Varying a nanobody against a DUF465 domain-containing protein

The target is a DUF465 domain-containing protein from Saprospirales.

Target sequence: MENVKIKDERIARISDLLEQIQSVDEMISLHEDKGDQEDLMLIQYKYRREQFLGELKEKLQELNINPSDLIAA

Starting nanobody, numbered sequentially along the chain: QLQLVESGGGLVQPGGSLRLSCEASGFTVSGSEMGWYRQAPGKQRELVAYIPVGGSPAYADSVKGRFTISRDNAKNTVYLQMNSLRPEDTAIYYCAKDDWGRKDPFAAYWGKGTPVTVSS

Folding the sequences together gives this model.
């Protein structure tokens, strides 16, 4: 139970992060498709995306998935 | 208990200035993504200024050069200095703390707003 709970929490957060990135990417695409290149919301969404990717990297490292492996692939 | 209390709104003539304040409690502004939004009658709420934890403030094109967002960590307060105000700046102004660490990446905590009227 304790070991499963810790592993479930890390995997659960990774799943949430992937969904969060997808949601933000949909909004980025919508704003870029409208040709609104200077939209403050676009700047904010790109910043959020960077933060989610950073957290995803940390969570993957906790599962022994190296960031360098992702870059080399 | 998270709370955001805006103040400093009012009636001002075109070309005038106002300084909005957002006093936070229950969290630190220094560790938070903070923004100012506004909503004019009949329009959607729009982000006008944004100050991330790391990095530089950013502004909507409509307010660049006229508005400045800042924070005072000692007072746990975020400010919006509004200069060269125009009638189209008339709106209810809301302070917001982003809460995108939760499942919903668009979640935020909002204040009740402070009305700003720019009219001759």
């Amino acid at each position: 139970m304790e070991n499963v709970k810790i592993k479930d929490e890390r995997i659960a957060r990774i799943s949430d992060l992937l969904e969060q990135i997808q949601s933000v990417d949909e909004m980025i695409s919508l704003h870029e498709d409208k040709g609104d290149q200077e939209d403050l919301m676009l700047i904010q969404y790109k910043y959020r995306r960077e933060q989610f990717l950073g957290e995803l990297k940390e969570k993957l490292q906790e599962l022994n998935i190296n960031p360098s492996d992702l870059i080399a692939a | 208990q998270l709370q955001l209390v805006e103040s400093g709104g009012g009636l001002v003539q075109p070309g005038g200035s106002l300084r909005l304040s957002c006093e936070a409690s229950g969290f630190t502004v220094s560790g938070s993504e903070m923004g100012w939004y506004r909503q004019a009658p009949g329009k959607q709420r729009e982000l006008v200024a944004y100050i991330p934890v790391g990095g530089s403030p950013a502004y909507a094109d409509s307010v660049k050069g006229r508005f400045t967002i800042s924070r005072d960590n000692a007072k746990n307060t975020v400010y919006l200095q509004m200069n060269s105000l125009r009638p189209e700046d008339t709106a209810i102004y809301y302070c917001a703390k982003d809460d995108w660490g939760r499942k919903d990446p668009f979640a935020a905590y909002w204040g009740k707003g402070t009305p700003v009227t720019v009219s001759s």

All structures and binding effects here are a prediction model's estimates, presumably reasonable but not measured.

The first trial makes the swap A108->N in the binder's CDR3. The starting design cannot be placed reliably on the target, so the alanine's contacts are unknown. The swap is computed to be favorable. N108 hydrogen-bonds to target R48, which an alanine side chain cannot do, and this probably helps seat the loop. The variant becomes the working design.

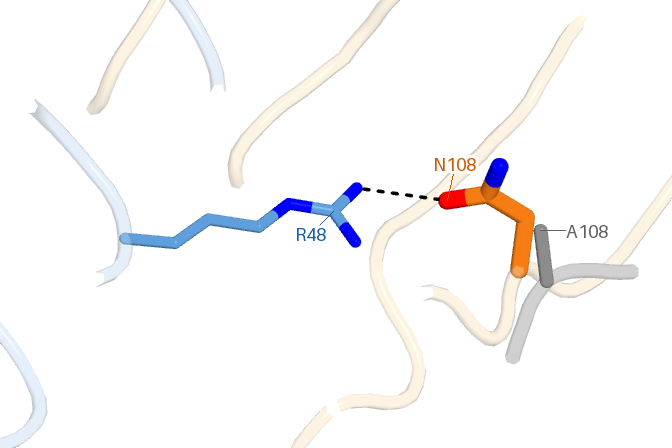
A108->N beside target R48, with the old side chain gray, the new one orange and target residues blue. The close-ups each come from a single predicted structure, whose polar contacts are dashed; the description keeps to bonds found in a majority of the models.

Next comes D104->L, at a CDR3 aspartate that only grazes target Q20. This variant is predicted to bind much more weakly and has no dependable position on the target. So faint a contact does not explain the loss, though the aspartate may support the loop's shape.

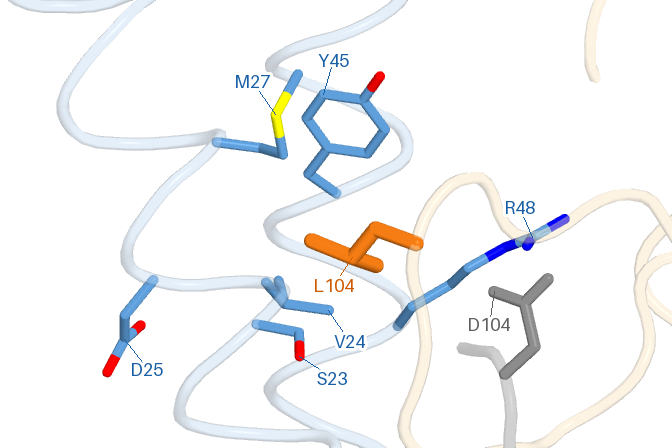
D104->L overlaid on the earlier design's pose, with target S23, V24, D25, M27, Y45 and R48.

In CDR2, Y50->E replaces a tyrosine that lies against target L40, Q44 and Y47. The swap is strongly disfavored by the calculation, and the binding mode becomes uncertain. A carboxylate is probably a poor substitute for a ring on this partly nonpolar surface.

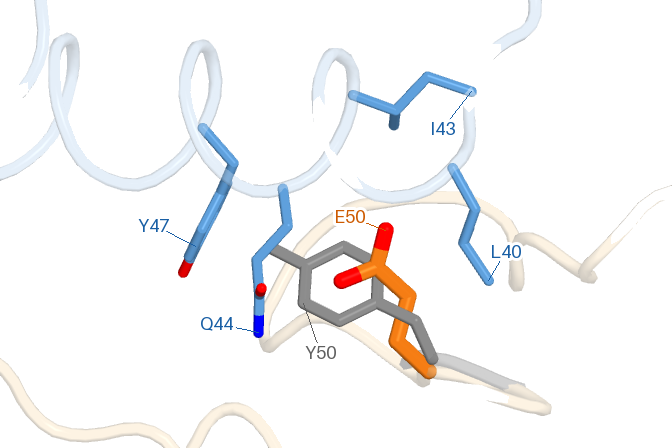
Y50->E overlaid on the earlier design's pose, with target L40, I43, Q44 and Y47.

N108->W puts a large aromatic group where the binder hydrogen-bonds to target R48. It is computed to be unfavorable. The tryptophan rests on target Q44 instead, and Q44 loses its hydrogen bonds to binder E33 and Y37 and its packing with binder L47. The bulky ring seems to crowd out these partners.

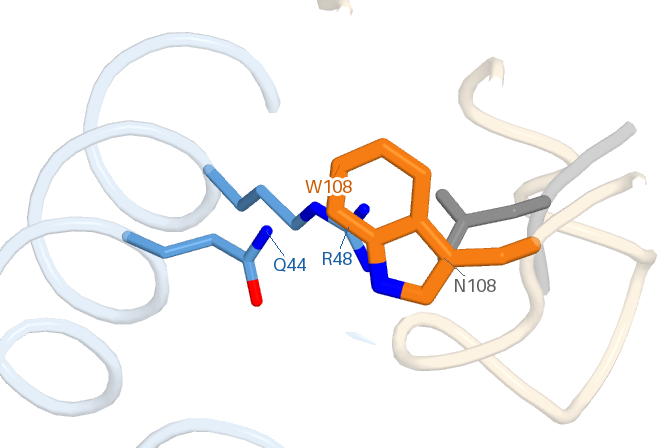
N108->W with target Q44 and R48.

N108->D trades the same amide, the partner of target R48, for an acid of similar size. Binding is predicted to be much weaker, and no reliable complex emerges. An acid might be expected to pair with arginine, but this site appears to need a neutral group, perhaps one that also donates hydrogen bonds.

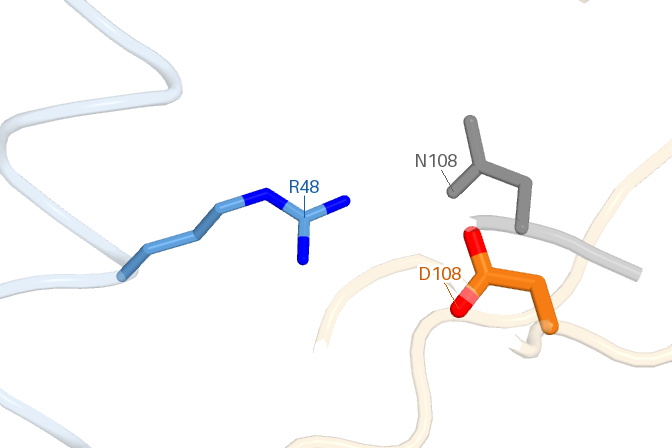
N108->D with target R48.

P105->F alters a CDR3 proline that nestles among target Q20, S23, V24 and F52 while its backbone hydrogen-bonds to target R48. The swap is computed to be highly unfavorable, leaving the binder without a clear placement. Phenylalanine is probably too large here, and it also gives up proline's restraint on the backbone.

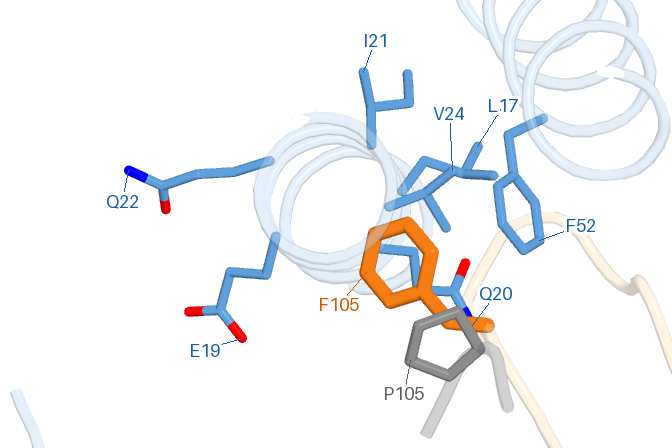
P105->F overlaid on the earlier design's pose, with target residues including Q20, V24 and F52.

A107->D adds a charge at a CDR3 position that lightly brushes target R48. It is heavily disfavored by the calculation, and no trustworthy contacts can be read. As at position 108, having an arginine nearby is apparently not enough to offset the cost of removing water from a carboxylate.

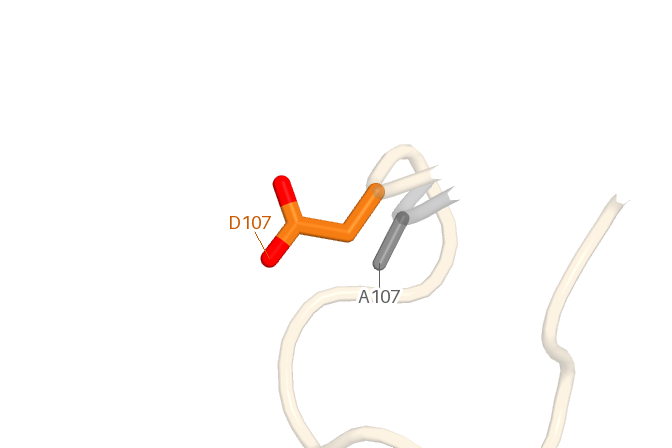
A107->D, with no target residue near enough to be drawn.

R102->K exchanges basic side chains at a CDR3 residue whose backbone hydrogen-bonds to target Q20. Predicted binding is essentially unchanged. The backbone bond survives, which likely explains the tolerance. Elsewhere, binder K103 gains packing on target D16, while binder A58 leaves target I43 and binder K64 loses its salt bridge to target E38. The working design keeps R102.

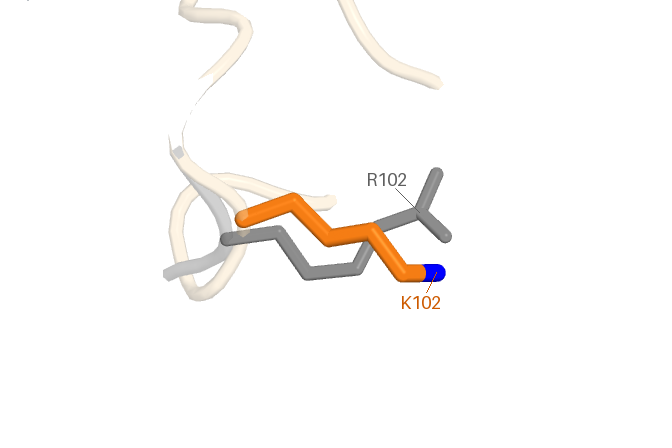
R102->K, with no target residue within drawing range.

The following trial combines E33->W/V53->Y. E33, in CDR1, hydrogen-bonds to target Q44, lies against target Y47 and R48, and forms a salt bridge with that arginine. The backbone of V53, in CDR2, hydrogen-bonds to target Y47. The variant is predicted to bind far more weakly and finds no settled orientation. Added bulk or the lost acid could be responsible, but the swaps cannot be judged separately.

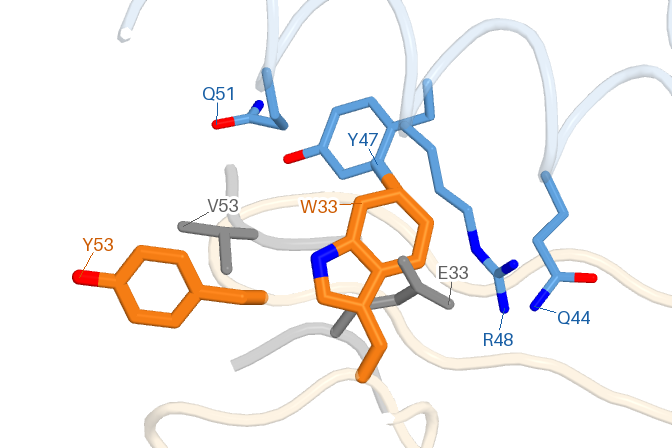
E33->W/V53->Y with target Q44, Y47, R48 and Q51.

V53->I/K103->V changes that same valine along with a CDR3 lysine, which forms a salt bridge with target E19 and a backbone hydrogen bond with target Q20. Together they are computed to be very unfavorable, with no convincing arrangement of the complex. Losing the lysine's charge is a plausible cause, though the isoleucine may contribute.

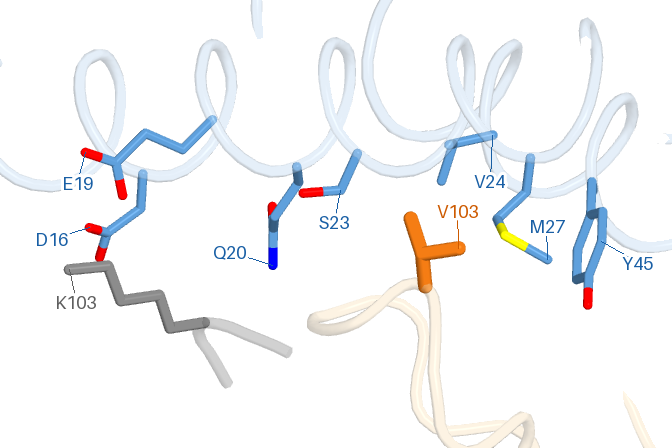
K103->V overlaid on the earlier design's pose, with target residues including D16, E19 and Q20.

A58->F enlarges a CDR2 alanine that sits against target I43. The swap is disfavored by the calculation, and the binder's placement becomes doubtful. A ring suits isoleucine chemically, so the likelier problem is lack of room.

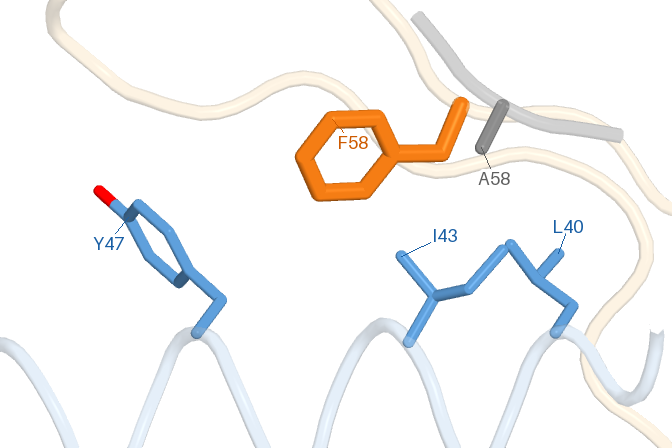
A58->F with target L40, I43 and Y47.

N108->E replaces the asparagine bonded to target R48 with a longer, acidic side chain. The variant is predicted to bind more weakly, and its contacts cannot be assigned with confidence. With alanine, tryptophan and both acids trailing asparagine, a compact, neutral, polar group seems to fit best.

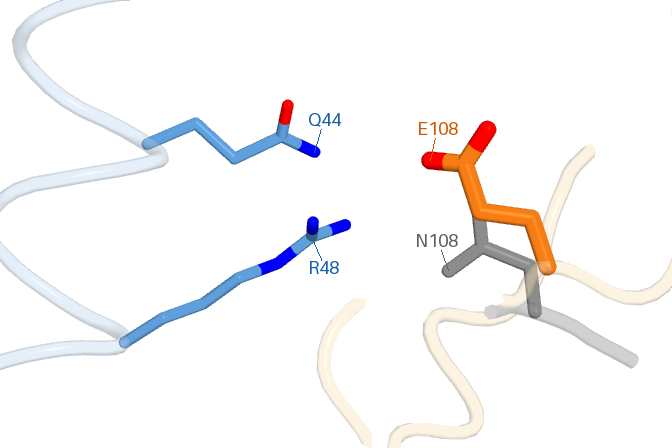
N108->E with target Q44 and R48.

G55->R gives a long, basic side chain to a CDR2 position with no consistent target contact. This swap is favored by the calculation. R55 lies along target Y47 and forms a salt bridge with target E50, although binder K64 loses its bridge to target E38. Arginine probably helps by supplying both packing and complementary charge. It joins N108 in the working design.

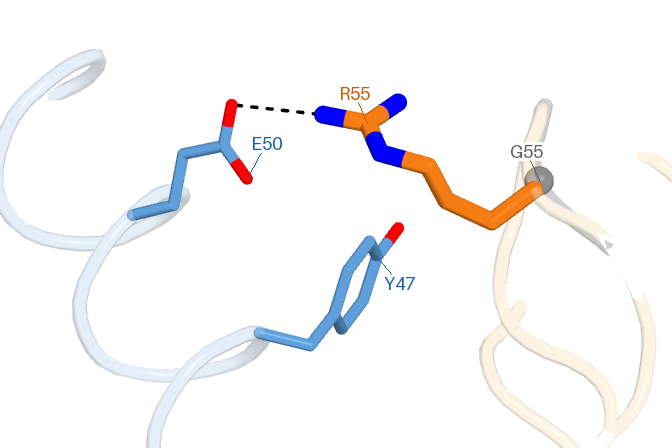
G55->R with target Y47 and E50.

D98->Q neutralizes a CDR3 aspartate that just reaches target R48. The effect is computed to be about neutral. Q98 packs against that arginine, but binder W100 loses its backbone hydrogen bond to target Q20 and its contact with target Y47. The gain and losses may cancel, and D98 stays.

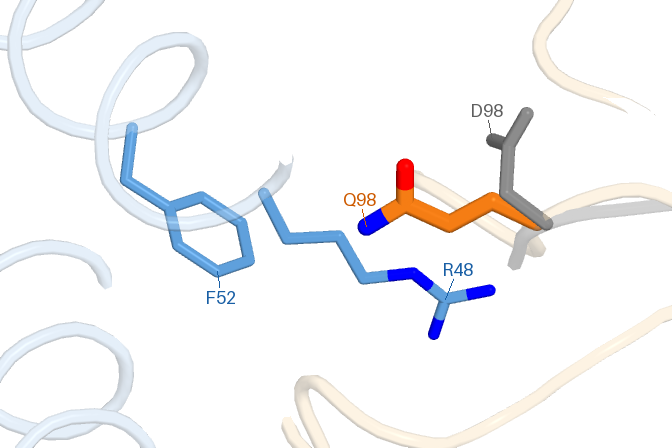
D98->Q with target R48 and F52.

Another trial pairs E33->Q/K103->H. In the working design, binder E33 rests on target Y47 and R48 and forms a salt bridge with the latter, while binder K103 only skims target D16 and Q20. The pair is strongly disfavored by the calculation. Q33 retains only target Y47, and H103 has no stable partner. Binder D98 picks up packing and a salt bridge with target R48, and binder G101 replaces W100 in backbone bonding to target Q20. Binder Y50 and W100 also leave target L40 and Y47, respectively. Either lost charge could underlie the result.

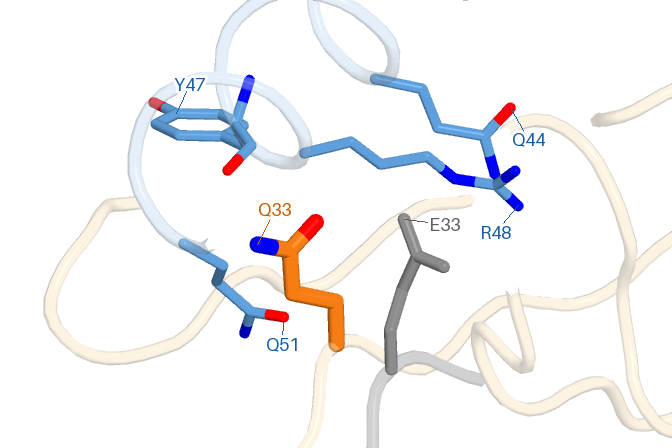
E33->Q with target Q44, Y47, R48 and Q51.

E33->D/G101->S shortens the acid that contacts target Y47 and R48 and replaces a CDR3 glycine in marginal contact with target R13. The variant is predicted to bind more tightly. D33 packs against and hydrogen-bonds to target Y47, while S101 makes no lasting contact. Binder D98 takes over the packing and salt bridge with target R48, and binder K103 replaces W100 in backbone bonding to target Q20. Binder Y50 leaves target L40, and binder V53 loses its bond to target Y47. The shorter acid may allow a better division of contacts, but neither swap can be credited alone. Both enter the working design.

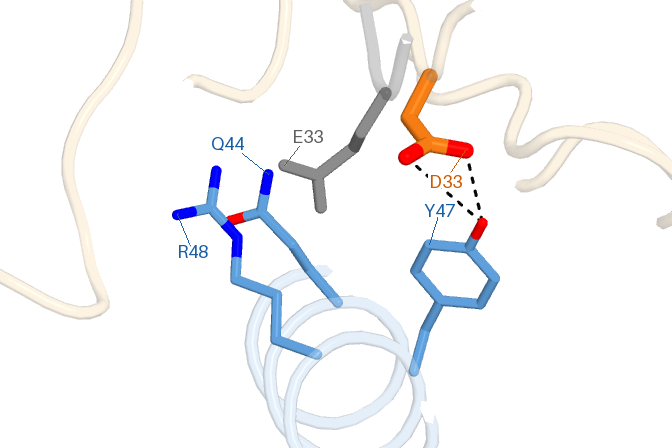
E33->D with target Q44, Y47 and R48.

Y50->L substitutes an aliphatic side chain for the binder ring now resting on target Q44 and Y47. It is computed to be strongly unfavorable. L50 touches both residues as well as target L40, while binder D33 shifts its hydrogen bond from target Y47 to Q51. These contacts hardly explain so large a loss, but together with the glutamate result they suggest a need for tyrosine's flat ring or hydroxyl. Y50 stays.

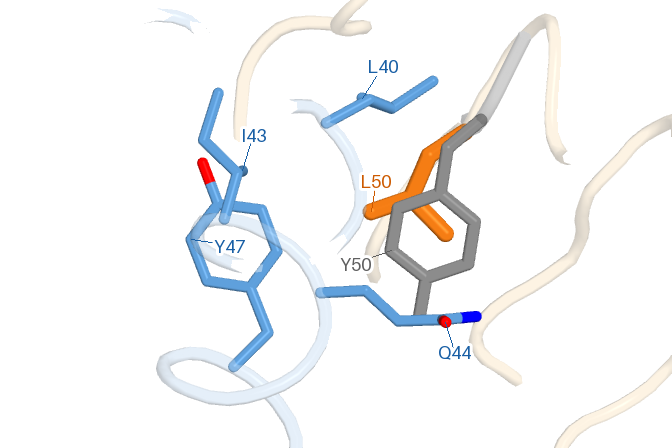
Y50->L with target L40, I43, Q44 and Y47.

The best design of the series carries E33->D/G55->R/G101->S/A108->N. It is predicted to bind much more tightly than the start, with moderate confidence in the modelled interface.

Final sequence: QLQLVESGGGLVQPGGSLRLSCEASGFTVSGSDMGWYRQAPGKQRELVAYIPVGRSPAYADSVKGRFTISRDNAKNTVYLQMNSLRPEDTAIYYCAKDDWSRKDPFANYWGKGTPVTVSS

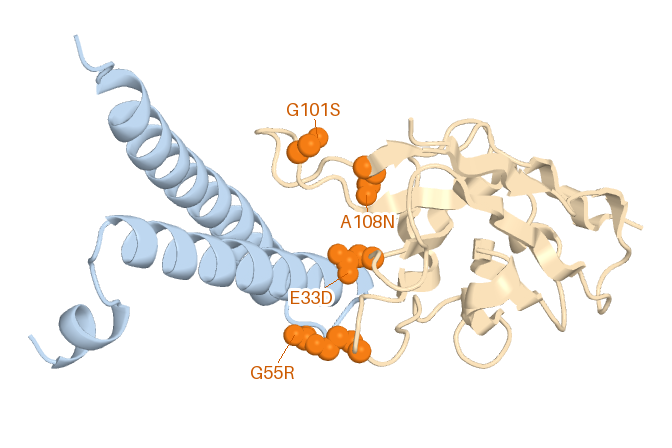
The whole final complex, with the target pale blue, the binder pale orange and side chains that differ from the start as orange spheres.

Against this target, the predictions favor a CDR3 that surrounds target R48 with a neutral amide at 108, an acid at 98, tryptophan at 100 and backbone hydrogen bonds from 105 to 107. Binder P105 and F106 cover the helical surface around target V24, and binder K103 pairs with target D16 and E19. Around target Y47, the favored binder has a short acid at 33, tyrosine at 50 and an arginine at 55 that reaches target E50. A small A58 meets target I43, and framework Y37 and L47 hold target Q44. The roles of binder Y37, L47, W100 and F106 rest on modelled contacts alone, as none was varied.

The predictions tolerate lysine at binder position 102, and tolerated glutamine at 98 before that position formed its salt bridge. They argue against acids at 50, 107 and 108, large aromatic groups at 58, 105 and 108, and leucine at 50 or 104. Removing the charges at 33 and 103 also looks risky, although that evidence comes only from paired swaps.